# Shaping a minibinder for a pyruvate kinase C-terminal domain

A tryptophan sits on a helix of the target, next to a lysine, in a site that also offers tyrosines, methionines and charged side chains. The target is a pyruvate kinase C-terminal domain-containing protein from an Elusimicrobiota bacterium, and the binder is a 63-residue miniprotein. Every structure and outcome here is a model's prediction, not a laboratory finding.

Target sequence: MTEKTITYLHKAGLAETKACVKAAAKRAKELGIRQIVVSTTSGRSALNMAQALKDIGHKAEVIGVGYSAEYAAKWGAFDSKIQGQAEKLGARFIKGTHIMGGLDSAVASSLGGAVPGKIIAAAYYTFGQGCKVAVEVAAMAADQGCVSAKNPVISLGGTAEGVDTALVLNPATASQLFSLKIREVVCMVSGKM

Starting binder: SSDYERFKVMTDAELDAQGQATMREIRRLERALAADPGSRRIARQLDKARANWGAIKALLGLP

Backbone model:
């Protein structure tokens, strides 16, 4: 049995992103994790993650996960300067259709009712929005062949903007989502009690 | 705090429109705060808009 600490944040979203990425970088070094998945709109969270890894001298691939082309046009695309800065630090970027939205959102909009993706998302939201997003972007990266169940990763997600949750997990593709294993919660929002 | 109770009774089409308006407001407030970094009023408005965006994203299932 081994005891581990969790970094608990007071605020969701952008406000404490630096603490979240620092906790993730430290844990990646402790576990020898070589791949880190980060939800990002502009690329800023991926840049922050890559910088935090550089600051502690830990080599890991940062995979920034953004929106599909349609959703990027609506909700925000990568900023070319931020993306370039992160890539110089070894990050790479992918885009994709979010697995708990996408098709299920189309079904909900056209036909109504509770759809599987929204139900699954609701369960993860009980750990915070960042938890759902961290699971989702890890599956998106697995779908594109960037990560696999054979190698644990740290995956980061957030609320609105930034990151506020960091999980150690074994990834899975969307079709194998229930084989995904959350191993540790490195950082999450506790908020006020 | 967010306006979650107002959003949760909206259709996905209404939430989409509300999300677009909230994103535009966030960008406007970010520019305003950059021009006036000490403004507690603008900072509070930005915090509210970001909380609303978070709630809308969750209801839409966005990452």
């Amino acid at each position: 049995m081994t005891e581990k600490t969790i970094t608990y944040l007071h605020k969701a979203g952008l406000a404490e992103t630096k603490a979240c990425v620092k906790a993730a970088a430290k844990r990646a070094k402790e576990l020898g994790i070589r791949q880190i998945v980060v939800s990002t709109t502009s690329g800023r969270s991926a840049l922050n993650m890559a910088q935090a890894l550089k600051d502690i001298g830990h080599k890991a691939e940062v995979i920034g996960v953004g929106y599909s082309a349609e959703y990027a046009a609506k909700w925000g695309a990568f900023d070319s300067k931020i993306q370039g800065q992160a890539e110089k630090l070894g990050a790479r970027f992918i885009k994709g259709t979010h697995i708990m939205g996408g098709l299920d959102s189309a079904v909900a909009s056209s036909l109504g009712g509770a759809v599987p993706g929204k139900i699954i998302a609701a369960a993860y939201y009980t750990f915070g929005q960042g938890c759902k997003v961290a699971v989702e972007v890890a599956a998106m990266a697995a779908d594109q062949g960037c990560v696999s169940a054979k190698n644990p990763v740290i995956s980061l997600g957030g609320t609105a903007e930034g990151v506020d949750t960091a999980l150690v997990l074994n990834p899975a593709t969307a079709s194998q989502l229930f084989s995904l294993k959350i191993r540790e919660v490195v950082c999450m929002v506790s908020g006020k009690m | 705090s967010s306006d979650y109770e107002r959003f949760k009774v909206m259709t996905d089409a209404e939430l989409d429109a509300q999300g677009q308006a909230t994103m535009r407001e966030i960008r406007r407030l970010e520019r305003a705060l950059a021009a006036d970094p000490g403004s507690r009023r603008i900072a509070r408005q930005l915090d509210k808009a970001r909380a609303n965006w978070g709630a809308i994203k969750a209801l839409l299932g966005l990452p």

That tryptophan is the target's W75. The binder faces it with helix 2, helix 3 and a short C-terminal tail. Each step alters the running best, initially the starting binder, and is compared with it. Substitutions always refer to the binder.

## D16K/R50E

What happens when D16K in helix 2 and R50E in helix 3 reverse two charges? Predicted binding is reduced. The binder's D16 forms a salt bridge with target K74, and its R50 another with target E161. Both vanish, although binder D47 finds target K11. Each new residue carries the same charge as its former partner, a likely reason for the setback.

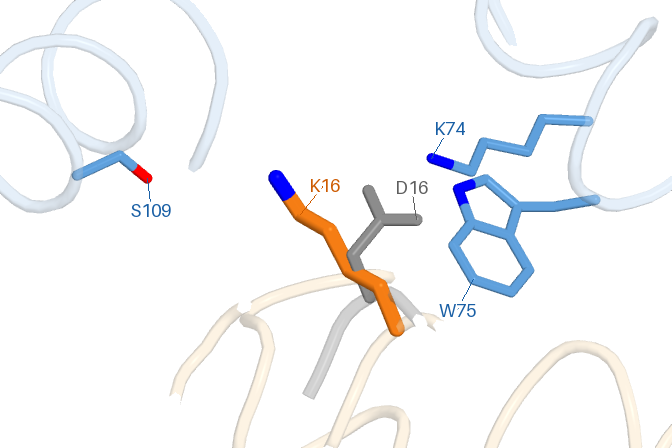
D16K near target K74, W75 and S109, with the old side chain gray, the new one orange and target residues blue. The close-ups each come from a single predicted structure, whose polar contacts are dashed; the text counts only contacts that most of the models share.

## G61V

What does G61V do at the start of the tail? Predicted affinity increases, and this becomes the running best. Glycine offers only a backbone hydrogen bond to target K132. Valine keeps it and also rests against target M100, G101 and K118, apparently covering surface that glycine leaves empty.

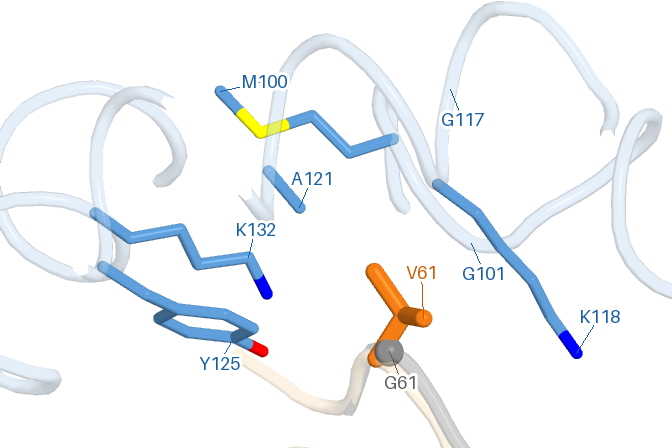
G61V among target M100, G101, K118 and K132.

## D16I/L62W

How does the binder fare with D16I in helix 2 and L62W in the tail? It comes out far behind in the prediction. Isoleucine cannot pair with target K74. Tryptophan keeps the leucine's contacts with target Y71 and W75 and adds Y67, but binder V61 leaves target G101, and the R50 salt bridge breaks. Either lost charge or added bulk could be responsible.

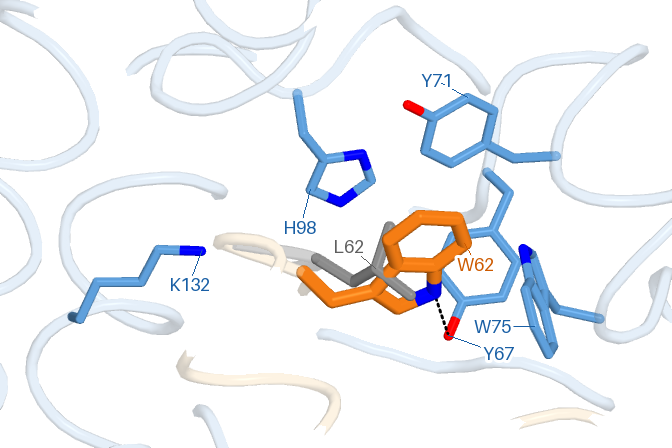
L62W beside target Y67, Y71 and W75.

## K57F/A58M

What about K57F/A58M, neighbors in helix 3? The variant is much less likely to bind, by the model, which cannot place it reliably. In the running best, K57 lies against target A160 and hydrogen-bonds to its backbone, while A58 sits against target Y125. Phenylalanine cannot donate that bond and methionine needs more room, but their effects are not separated.

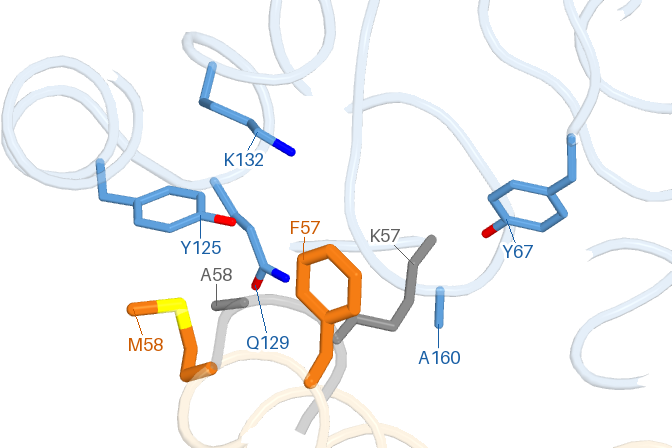
K57F/A58M with target Y125, Q129 and A160.

## E14Q/V61D

Where do E14Q in helix 2 and V61D in the tail take us? Predicted affinity decreases. Position 14 has no lasting target contact either way. Aspartate 61 gains a salt bridge with target K118, but gives up M100 and G101, while binder D12 loses its own bridge to K118. This spot seems to prefer nonpolar packing to a charge pair.

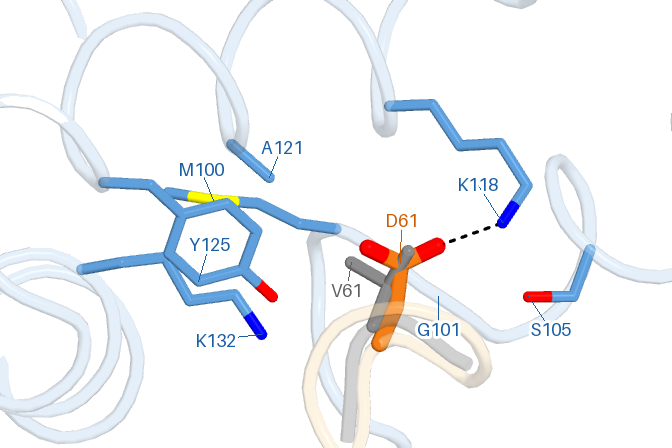
V61D near target M100, G101 and K118.

## K57Y/P63R

And K57Y in helix 3, with P63R at the tail's tip? Predicted binding is greatly reduced, and no dependable arrangement emerges. The substitutions remove the lysine that bonds to target A160 and the proline that lies against target Y67, H98, E136 and M140. Either may matter, though a ring at 57 again accompanies an uncertain complex.

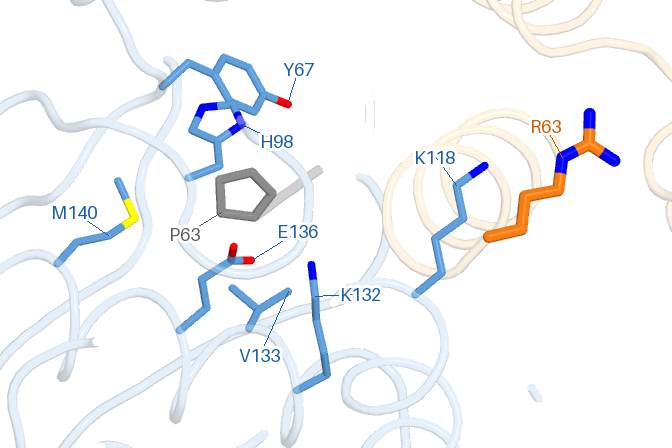
P63R, laid onto the earlier design's pose, near target Y67, H98, E136 and M140.

## L62F

What does L62F do on its own? It is predicted to impair binding severely. Phenylalanine touches target Y67 as well as Y71 and W75, yet the backbone hydrogen bonds from binder positions 61 and 62 to target K132 both disappear. A rigid ring probably fits this aromatic cluster less well than leucine does. Touching more residues need not mean a better fit.

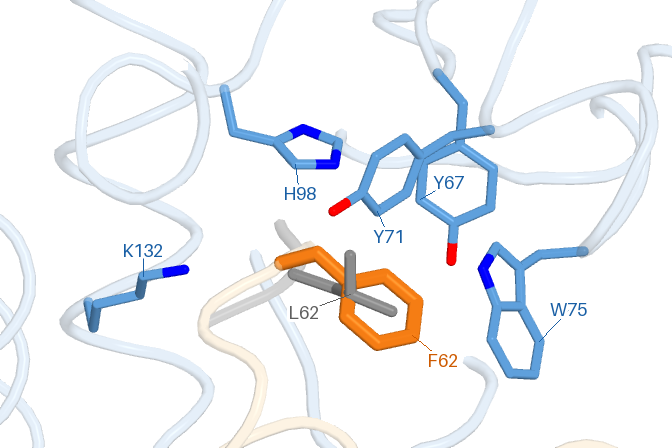
L62F with target Y67, Y71, W75 and K132.

## G54M/L62H

How do G54M in helix 3 and L62H compare? The pair falls far behind in the prediction, without a trustworthy placement. The backbone of binder G54 hydrogen-bonds to target Q129, so a methionine there may crowd a close approach. Histidine puts another ring, this time a polar one, where leucine meets target Y71 and W75.

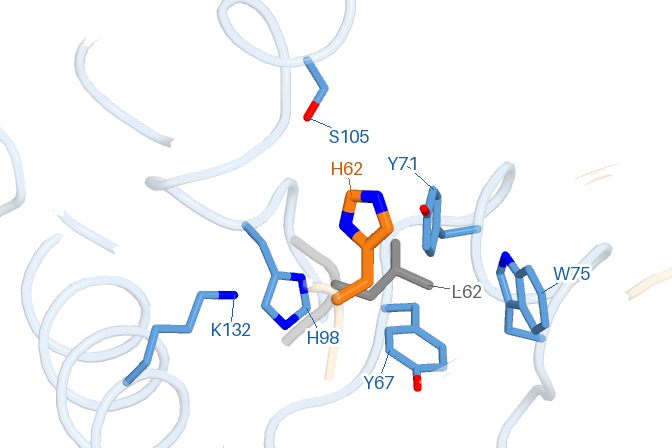
L62H beside target Y67, Y71 and W75.

## E30I/K57G

What follows from E30I in helix 2 and K57G in helix 3? Predicted affinity drops sharply, and the model settles on no convincing complex. Isoleucine removes a negative charge near target E161, which in principle relieves repulsion. Glycine, however, deletes the side chain that holds target A160 and may loosen the helix, making it the likelier cause.

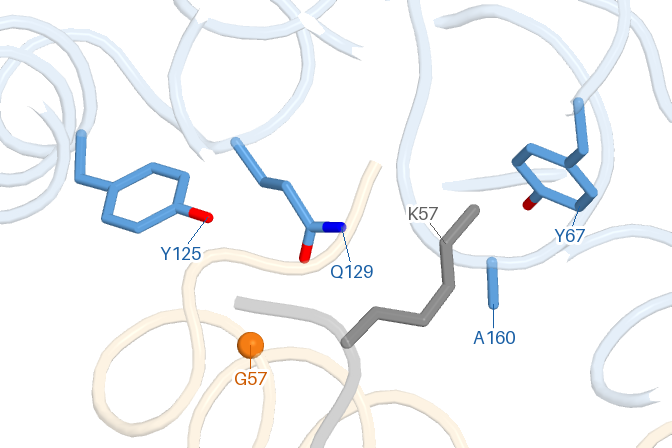
K57G near target Q129 and A160.

## A58I/P63L

What if A58I in helix 3 comes with P63L? Predicted binding is essentially unchanged, so the running best stays. Leucine 63 adds contact with target V137 and a backbone hydrogen bond to Y67. Isoleucine 58 reaches target Q129, but the hydrogen bonds from its backbone to Y125 and from binder G54 to Q129 are lost. Gains and losses may cancel.

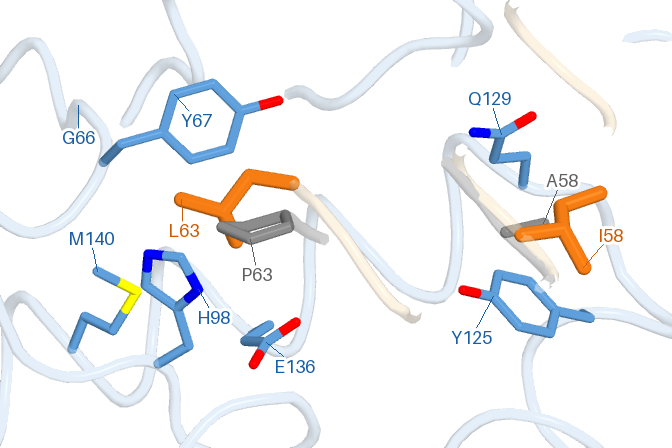
A58I/P63L with target Y67, Y125, Q129 and M140.

## P63K

How does P63K fare alone? It comes out about level in the prediction and is not kept. Lysine hydrogen-bonds to target S39 and the backbones of T40 and V65, while giving up the proline's contacts with H98 and E136. The cost of pulling a charge away from water may offset the new bonds.

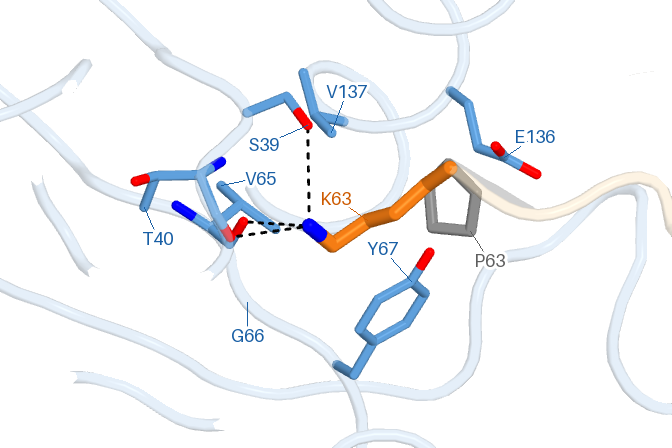
P63K near target S39, T40, V65 and Y67.

## M23F

What does M23F do in helix 2? The binder is less likely to bind, by the model. Phenylalanine still meets target W75 and adds G76, but binder D16 no longer rests on target K74, and R50 loses its salt bridge with target E161. The ring may nudge the helices out of a position that flexible methionine allows.

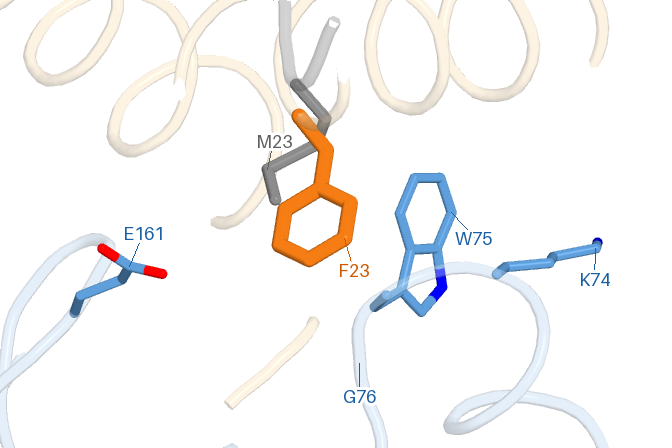
M23F beside target K74, W75 and G76.

## D16E/G54Y

What comes of D16E in helix 2 with G54Y in helix 3? Predicted binding is strongly reduced. Glutamate preserves the salt bridge with target K74. Tyrosine keeps the backbone bond to target Q129 and leans on T159 and A160, but the binder loses the R50 bridge and V61's contact with target G101. Bulk at 54 is the more plausible cause, though it is not tested alone.

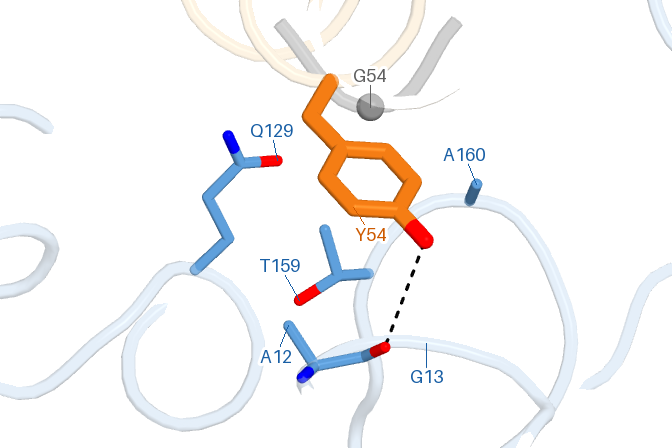
G54Y with target Q129, T159 and A160.

## R50P

What is the effect of R50P within helix 3? Predicted affinity decreases steeply. The salt bridge with target E161 is gone, and proline only grazes target A160. Proline also lacks the backbone NH that a helix needs, so distortion may add to the loss of charge.

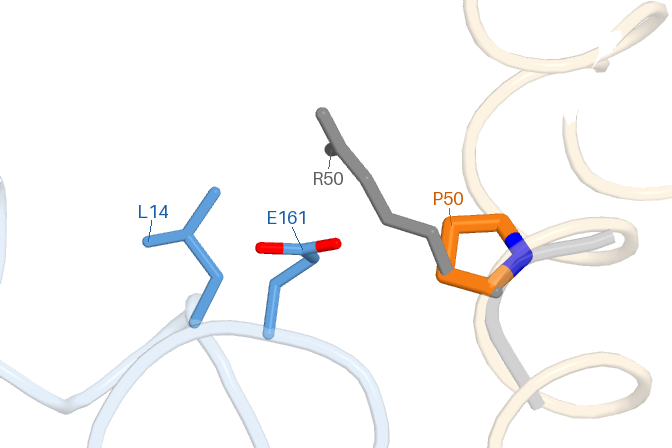
R50P near target L14 and E161.

## D16E/P63L

What happens when D16E and P63L are combined? The pair is predicted to improve binding and becomes the running best. Glutamate holds the salt bridge with target K74, and binder Q20 gains a hydrogen bond to that lysine's backbone. Leucine 63 adds target V137 and a backbone bond to Y67, which binder L62 now touches too. A better-seated tail is a reasonable explanation, but neither substitution is tested alone, so the credit belongs to the pair.

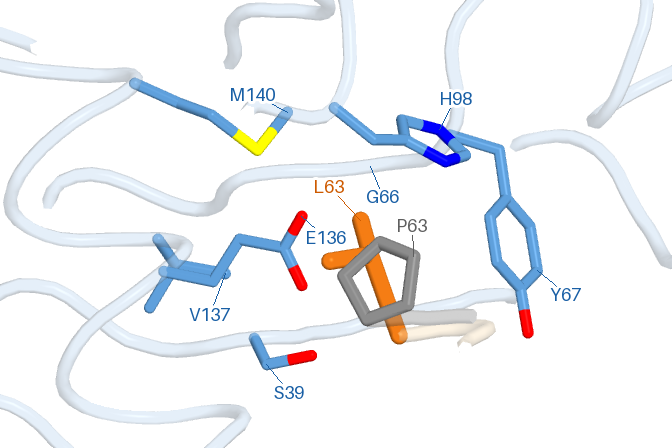
P63L among target Y67, H98, E136, V137 and M140.

## E30D/L63V

What if E30D and L63V shorten a side chain each in helix 2 and the tail? The variant lands far behind in the prediction. Aspartate withdraws from target E161, but binder R27 also loses its salt bridge there. Valine meets target V133 while losing E136, V137, M140 and the backbone bond to Y67, and binder V61 loses its bond to target K132. The tail seems less well seated, although E30D may contribute.

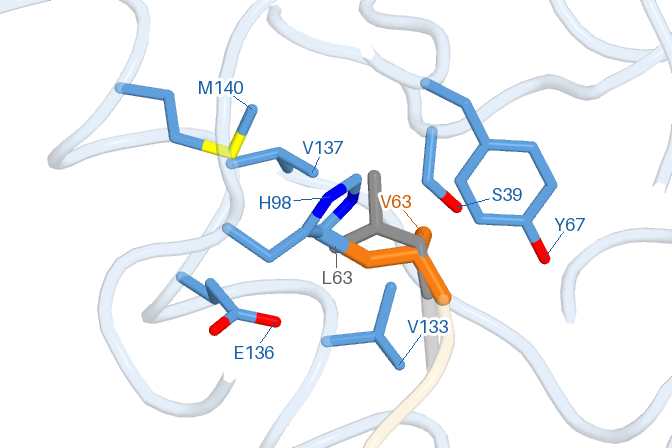
L63V with target Y67, H98, V133 and M140.

## R27K/K57Q

How do R27K in helix 2 and K57Q in helix 3 turn out? Predicted binding is about unchanged, and the running best stays. Glutamine keeps both the packing and the hydrogen bond at target A160, and adds a bond to Q129. Binder positions 27 and 50 both lose their salt bridges with target E161, and V61 its bond to target K132. Either glutamine compensates, or these contacts matter less than they appear to.

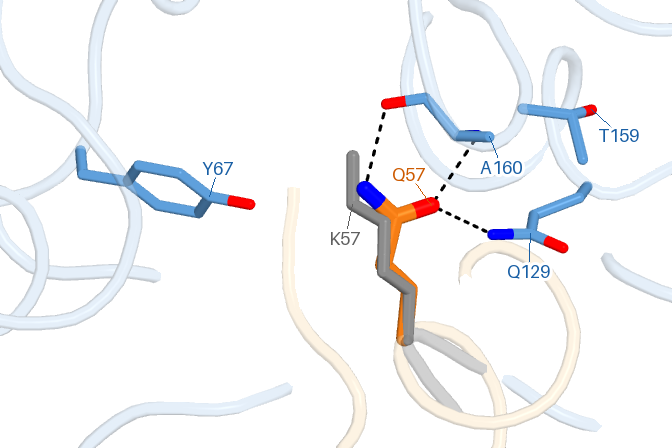
K57Q near target Q129, T159 and A160.

## What this target wants

The best design overall carries D16E/G61V/P63L. It comes out far ahead of the starting binder in the prediction, with a confidently modelled interface.

Final binder: SSDYERFKVMTDAELEAQGQATMREIRRLERALAADPGSRRIARQLDKARANWGAIKALLVLL

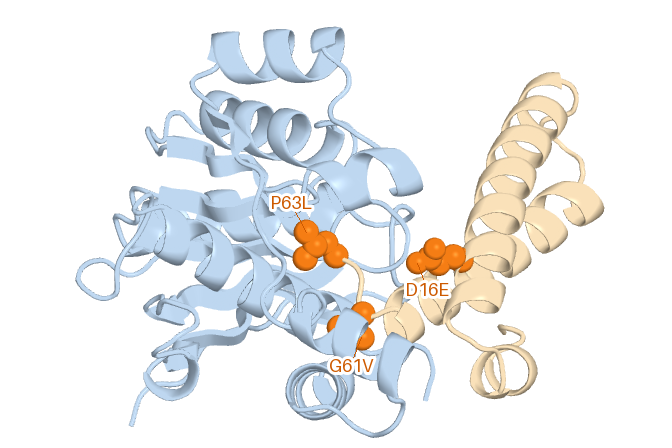
The final complex, with the target pale blue, the binder pale orange and side chains that differ from the start as orange spheres.

The predictions favor an aliphatic tail: valine at 61 against target M100, G101 and K118, leucine at 62 among Y67, Y71 and W75, and leucine at 63 reaching V137 and M140. The tail's backbone bonds to target K132 and Y67. Position 63 has some latitude, since proline and lysine perform alike.

Around target W75, the predictions favor methionine at binder position 23 and an acid at 16 to pair with K74, with Q20, W53 and L60 completing the contact untested. On helix 3 they favor glycine at 54 and, at 57, a flexible hydrogen-bond donor such as lysine or glutamine for target A160. Arginines at 27 and 50 complement target E161, though those bridges can be lost without a net predicted penalty.

The predictions argue most directly against phenylalanine at 23 or 62, and proline at 50. From paired substitutions, they also caution against other rings at 62, bulk at 54, rings or glycine at 57, aspartate at 61, valine at 63, and charges that match those of target K74 or E161 at binder positions 16 and 50.